The target is a macro domain-containing protein from Candidatus Thorarchaeota.

Target sequence: MEYHSVGGIEVSVILGRFDDSELDLVVKAPDIPLGITTGGVIGSGRTVGGLGITIKEGSSADHVIHWPSISIADPNRRDIIYKATSNALESAERMQATQIGFFTLGFEVARVPSWEVAEEIIKAINDYSTKESNLEKIMLVASSPTQVSSFQYAINNISIISQK

Starting minibinder sequence: ETPIERVFRELMRRYERLLRKIRNGEITEEEDKELVIVYVLMERAFLLYIRMRQRRGGGGEEEEEEALASLIDAVRRFFNQ

Predicted complex (target, then binder):
Amino acid sequence: MEYHSVGGIEVSVILGRFDDSELDLVVKAPDIPLGITTGGVIGSGRTVGGLGITIKEGSSADHVIHWPSISIADPNRRDIIYKATSNALESAERMQATQIGFFTLGFEVARVPSWEVAEEIIKAINDYSTKESNLEKIMLVASSPTQVSSFQYAINNISIISQK
Amino acid sequence: ETPIERVFRELMRRYERLLRKIRNGEITEEEDKELVIVYVLMERAFLLYIRMRQRRGGGGEEEEEEALASLIDAVRRFFNQ
């Protein structure tokens, strides 16, 4: 586990499983269908030639928010990721959460580029961090080494990605 | 432009072409399968690009060159180039 700081908030990047029982709020994909999908969509479950297998990411957190339906073909998918992250942070603020988590398995399954996911999430966290908040820790739970590296890259280059 | 940057840009171009076909309702079943392959190779290319950009001199350079050659061979095999 690597610790980083974004505007006074501790941000950790974790590969694989994380016991979310102590998190006040988590953001996860709904049921994740496996297979080849026309247009790859988070949250809608359309598949072509798939295995008929669905992954369910359970949660023991106090509050669960689901990523919205995002098509990889949508030219606005980055904005959707950014806004969904920002909205989750605002929800965390309203409930005075101190520890929250973002789970990104659904994006990998939908074949959204890892750097796009990481850049938009980190940008939203950075923008949020300019405000006073109760938020102390954010856990970024990645499902692949490329997602981990993408988060680390985005954190280390936060000034560059924020200008975009 | 370095060789890894060239490979990454080519894979991105293929990815974006497939996305345009999805938007236009023109994508075939074979192209959906191609998208899976392009995505996997593109993610590998990005990871390698990040490693090479971090200036891991010394002993790591030979491993990165082998990974790059393997990636180029994979791209050529799947796309007949």

All structures and binding effects here are computed predictions, untested at the bench.

## Trial 1

F8L + Y15W + F46I is worth a look, because it sharply impairs predicted binding. In the parent sequence, F8 and F46 rest against target W115, while Y15 hydrogen-bonds to the target's R111 backbone. The variant cannot be placed reliably, but losing two aromatic rings and a hydroxyl could undermine both sites.

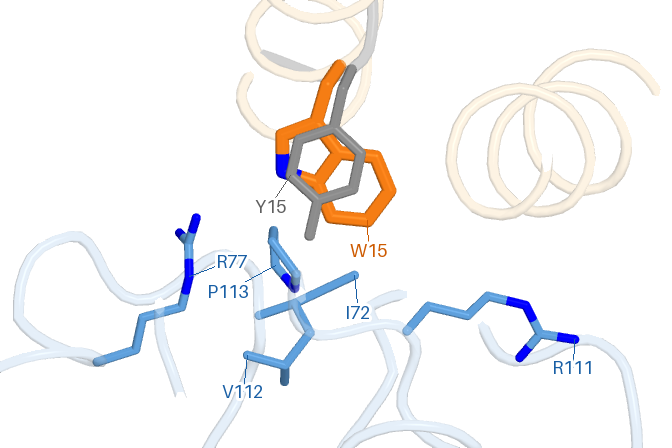
Y15W overlaid on the parent pose near target R111 and P113, with the old side chain gray, the new one orange and target residues blue. Throughout, dashed lines are the polar contacts of just the one model drawn; the text follows the consensus of the predictions, so the two can differ.

## Trial 2

In silico, E16P + I22V + R23L should greatly lower affinity. Binder I22 and R23 normally meet target A73, with R23 hydrogen-bonding to its backbone. No dependable pose emerges; the loss of that bond and a proline disrupting helix 1 are both possible causes.

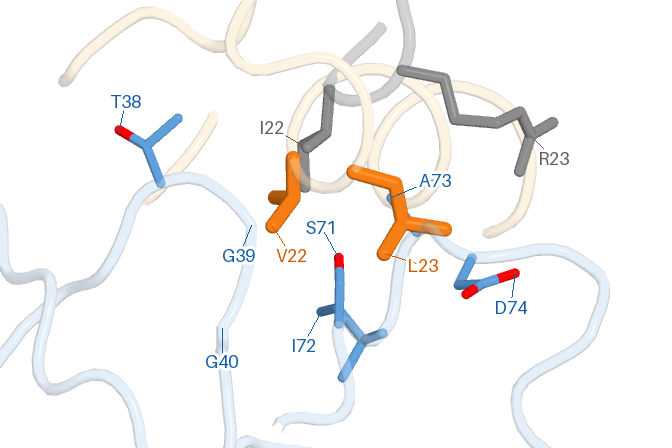
I22V + R23L overlaid on the parent pose near target G39 and A73.

## Trial 3

The modeled interface after Y15W + F46H + I50L is much less stable. The original residues contact target R111, W115 and Y153, respectively. The new binding geometry is uncertain, though tryptophan may crowd its site and polar histidine may suit W115 poorly.

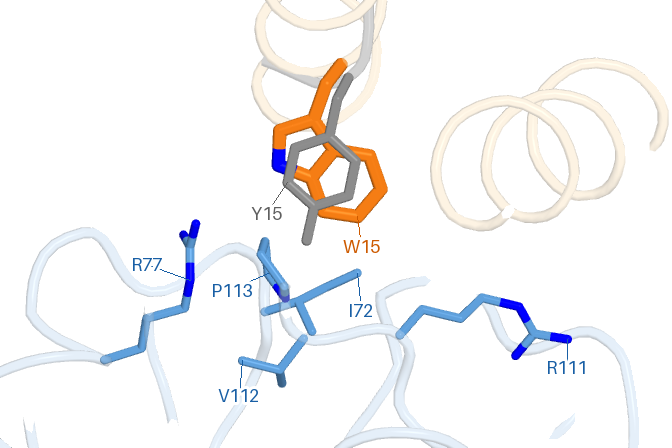
Y15W overlaid on the parent pose beside target R111, V112 and P113.

## Trial 4

Predicted binding by I22N + L35N + F46Y falls far behind that of the parent sequence. Binder I22 originally touches target G39 and A73, L35 grazes target I72, and F46 meets target W115. All three edits add polarity to greasy contacts, a possible penalty, although there is no trustworthy pose to check.

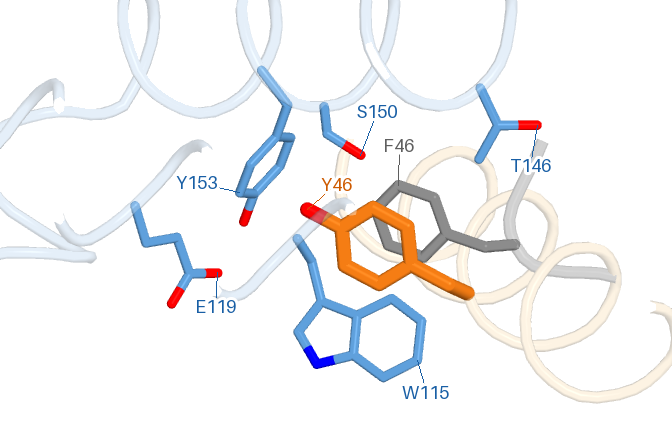
F46Y near target W115, S150 and Y153.

## Trial 5

With V36D + R51Q + Q54M in place, the binder is expected to bind better. V36 lies against target I36 and R111, whereas D36 forms salt bridges with target R46 and R111. Binder D32 trades its hydrogen bond to target T38 for a salt bridge and a backbone hydrogen bond with R111, which binder L35 now also touches.

Positions 51 and 54 make no persistent contact before or after, so a better polar match to the arginines is the likeliest explanation, though V36D is not tested alone. All three edits join the parent sequence.

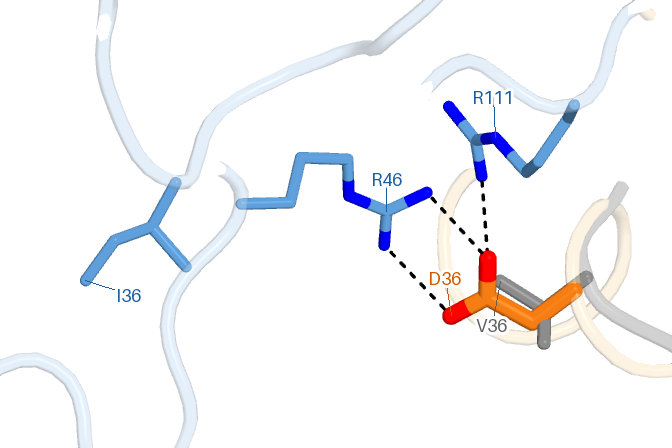
V36D with target I36, R46 and R111.

## Trial 6

As far as predicted binding goes, D32N + F46L is strongly detrimental. N32 hydrogen-bonds to target R111 but lacks the charge for a salt bridge, and binder D36 loses its bridge to target R46. L46 keeps target W115 while giving up T146 and S150. Either change could account for the drop.

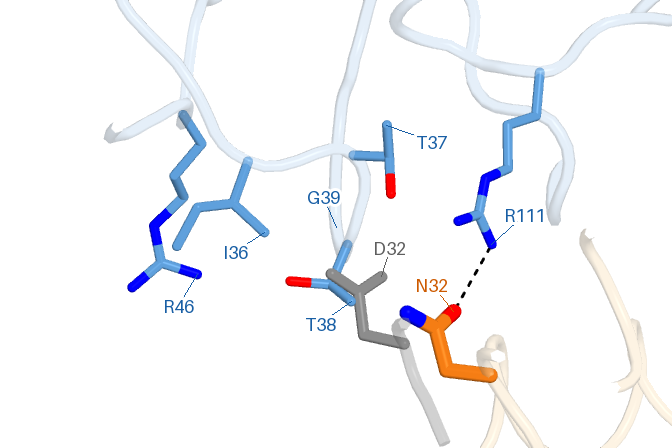
D32N near target T38, R46 and R111.

## Trial 7

Y39H + M42I + L47I deserves a look, because it weakens modeled binding. Binder Y39 spans target E108, R111 and V112 and hydrogen-bonds to the V112 backbone; the shorter histidine reaches only R111. Binder I42 still meets target W115, and I47 shifts from target P145 toward S149. The lost reach at 39 seems the likeliest cost.

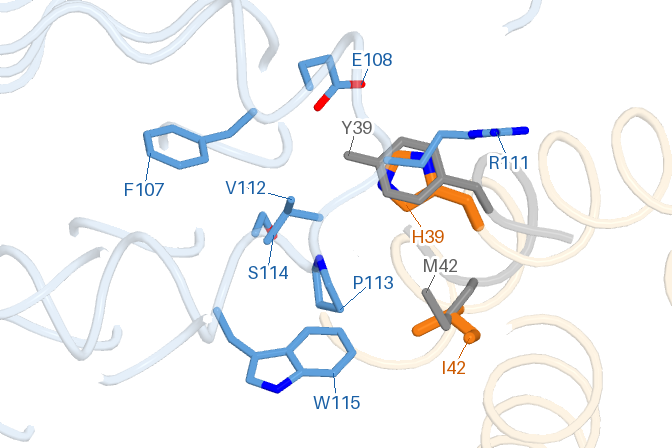
Y39H + M42I beside target R111, V112 and W115.

## Trial 8

By computation, Y15D + D32Q + L47F should reduce affinity substantially. The edits remove the tyrosine and one carboxylate that bond to target R111, and add bulk beside target P145 and T146. The variant has no convincing placement, so a weakened hold on R111 is only an inference.

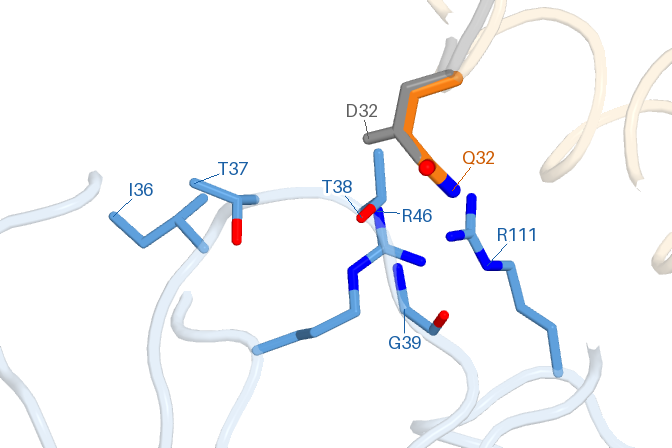
D32Q overlaid on the parent pose near target R46 and R111.

## Trial 9

After L19V + D36T + E66A, the predicted interface is about as stable as before. V19 keeps the contact with target I72, and binder position 66 stays out of the interface. T36 replaces two salt bridges with a hydrogen bond to target R111, suggesting that a small polar group may suffice here. The parent sequence is unchanged.

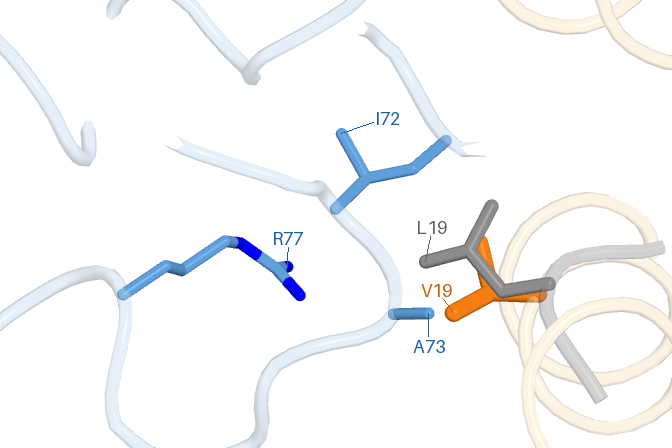
L19V near target I72, A73 and R77.

## Trial 10

Computed binding by F8W + R23H + L35G trails that of the parent sequence by a wide margin. The original residues engage target W115, A73 and R111, respectively. Glycine removes a packing side chain and may loosen helix 2, but without a reliable pose the cause remains open.

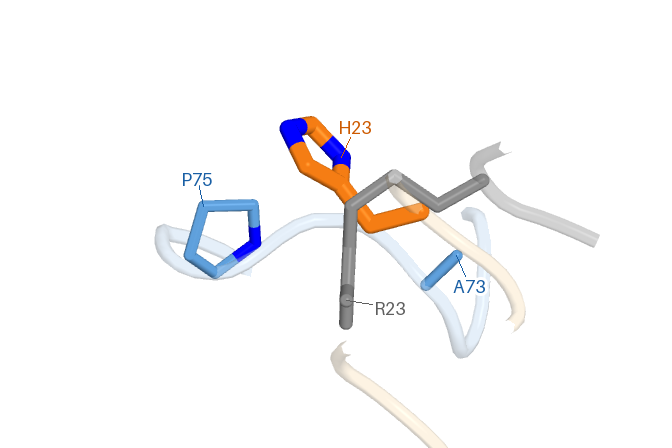
R23H beside target A73 and P75.

## Trial 11

With D32L + F46Y, the binder is predicted to bind worse. L32 abandons the bonds to target R111 and leans on target T38 and V48, while binder D36 loses its bridge to target R46. Y46 retains target W115 and S150 but not T146. As in trial 6, removing the charge at 32 may unsettle the arginine network, although F46 changes both times too.

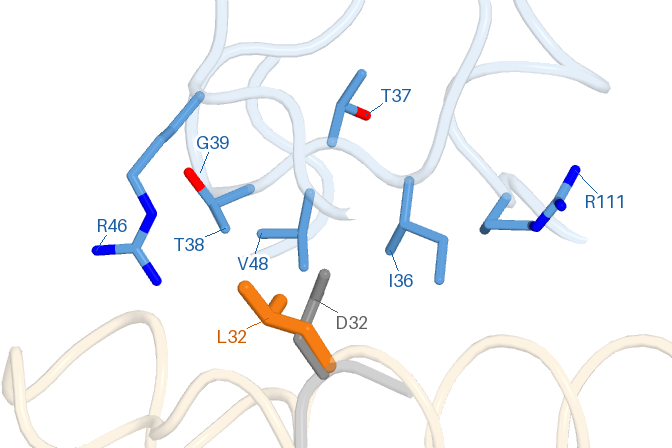
D32L among target T38, R46, V48 and R111.

## Trial 12

For modeled binding, L47N + I50A is beneficial. L47 touches target P145 and T146; N47 keeps T146 and adds a hydrogen bond to target S149. A50 still meets target Y153, which gains packing from binder F46 and R53 and a hydrogen bond from binder Y49.

Asparagine plausibly suits this hydroxyl-rich surface, while alanine may let its neighbors close around Y153. Their contributions are not separated, and both edits enter the parent sequence.

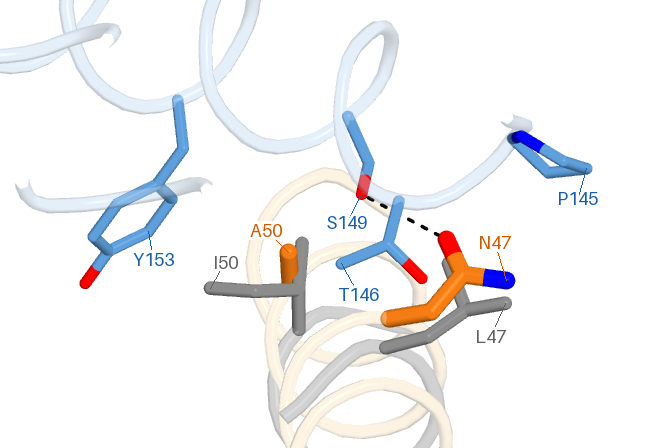
L47N + I50A with target T146, S149 and Y153.

## Trial 13

M12N + E29D + D36E merits a look, because it severely impairs predicted binding. Binder position 12 loses hold of target W115, and position 29 of target I42. The longer E36 bridges to target R111 but no longer R46. Binder E16 gains a salt bridge with target R77 but also approaches the like-charged target E116. Several penalties probably add up.

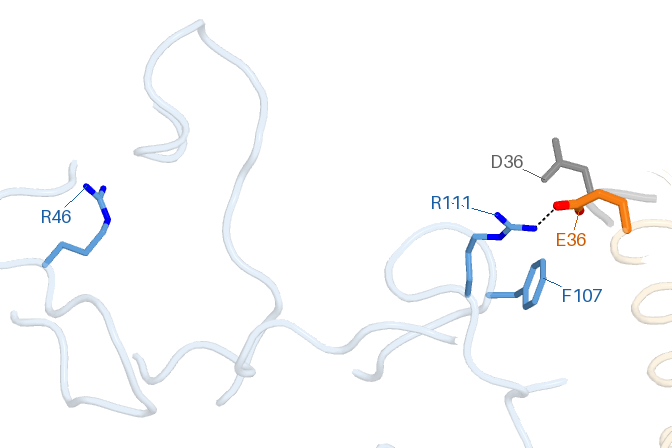
D36E near target R46, F107 and R111.

## Trial 14

In silico, N47Y + V75A should lower affinity. Y47 lies against target P145, T146 and S149 without asparagine's hydrogen bond, and binder F46 and M54 lose contact with target T146 and Y153, respectively. The ring may be too bulky. Binder position 75 makes no lasting target contact, but alanine there could weaken the fold.

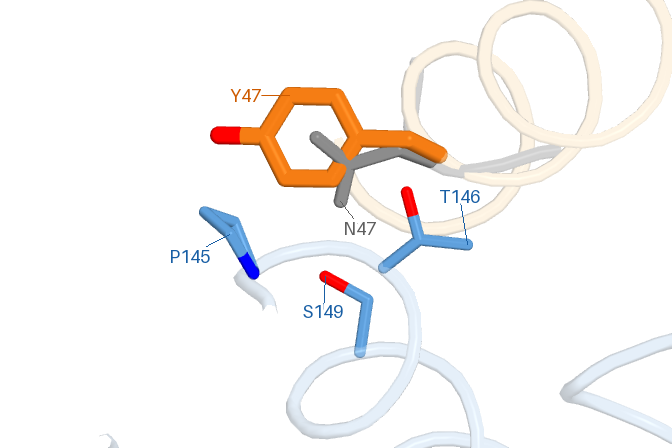
N47Y against target P145, T146 and S149.

## Trial 15

The computed interface after I27F + I72A is less stable. Binder I27 only brushes target I42, whereas F27 settles on target T38; meanwhile, binder D36 and E43 lose bonds to target R46 and T146. Binder position 72 stays off the target, so any effect there is probably indirect, perhaps through helix packing.

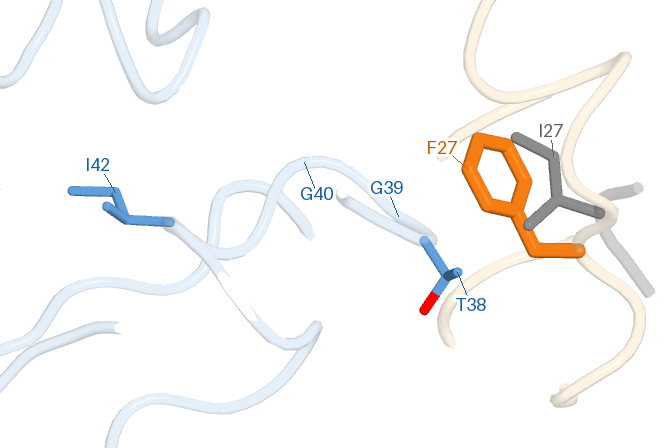
I27F near target T38 and I42.

## Trial 16

Predicted binding by L19V + V40R resembles that of the parent sequence. Valine again preserves the contact with target I72, and binder position 40 has no consistent partner either way. Binder R23 slips off target A73 at little apparent cost. Neither edit is kept.

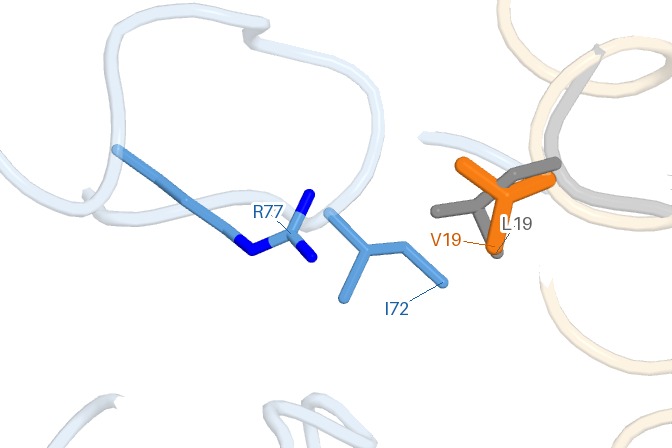
L19V beside target I72 and R77.

## Trial 17

With I22F + Y39W + R53K in place, the binder is expected to bind less well. F22 keeps target I72 but exchanges G43 and S44 for R46 and A73, and K53 still meets target Y153. W39 hydrogen-bonds to the backbone of target R111 instead of V112, while binder D32 and L35 lose their hold on R111. The larger rings may disturb that network.

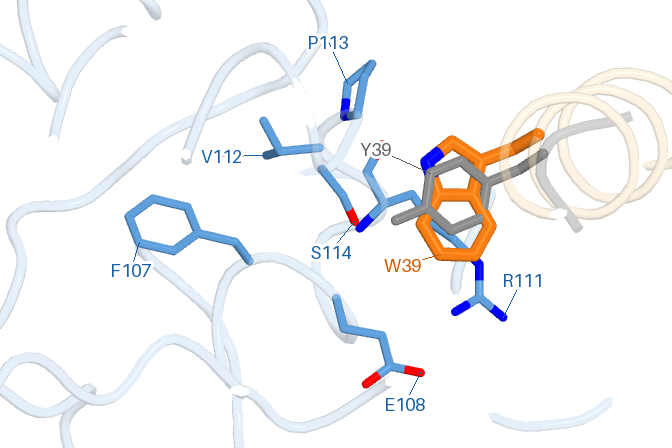
Y39W near target E108, R111 and V112.

## The best design

The best design comes from trial 12 and carries V36D + L47N + I50A + R51Q + Q54M. It has a confidently modeled interface and is predicted to bind better than the start.

Final sequence: ETPIERVFRELMRRYERLLRKIRNGEITEEEDKELDIVYVLMERAFNLYAQMRMRRGGGGEEEEEEALASLIDAVRRFFNQ

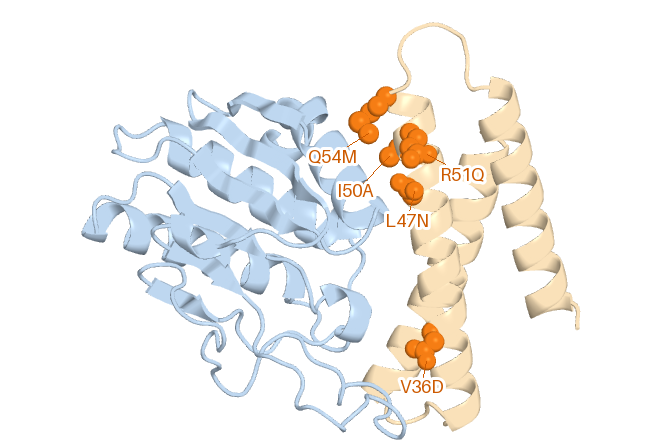
The final complex, with the target pale blue, the binder pale orange and side chains that differ from the start as orange spheres.

## What this target wants

Facing target R46 and R111, the predictions favor short acidic side chains at binder positions 32 and 36, although threonine appears tolerated at 36. Binder Y15 and Y39 add packing and hydrogen bonds to the target backbone at R111 and V112, and binder E43 bonds to target S114.

Around target W115, the models favor hydrophobic cover from binder F8, M12, M42 and F46. Near target S149 and Y153, they favor a compact hydrogen-bonding residue at binder position 47 together with a small one at 50. Target I72 accepts leucine or valine at binder position 19.

The predictions argue against neutralizing binder D32, replacing Y15, Y39 or F46, adding a ring at 47, or putting proline or glycine into the contacting helices. Each of these appears only alongside other edits, so the individual penalties remain inferences.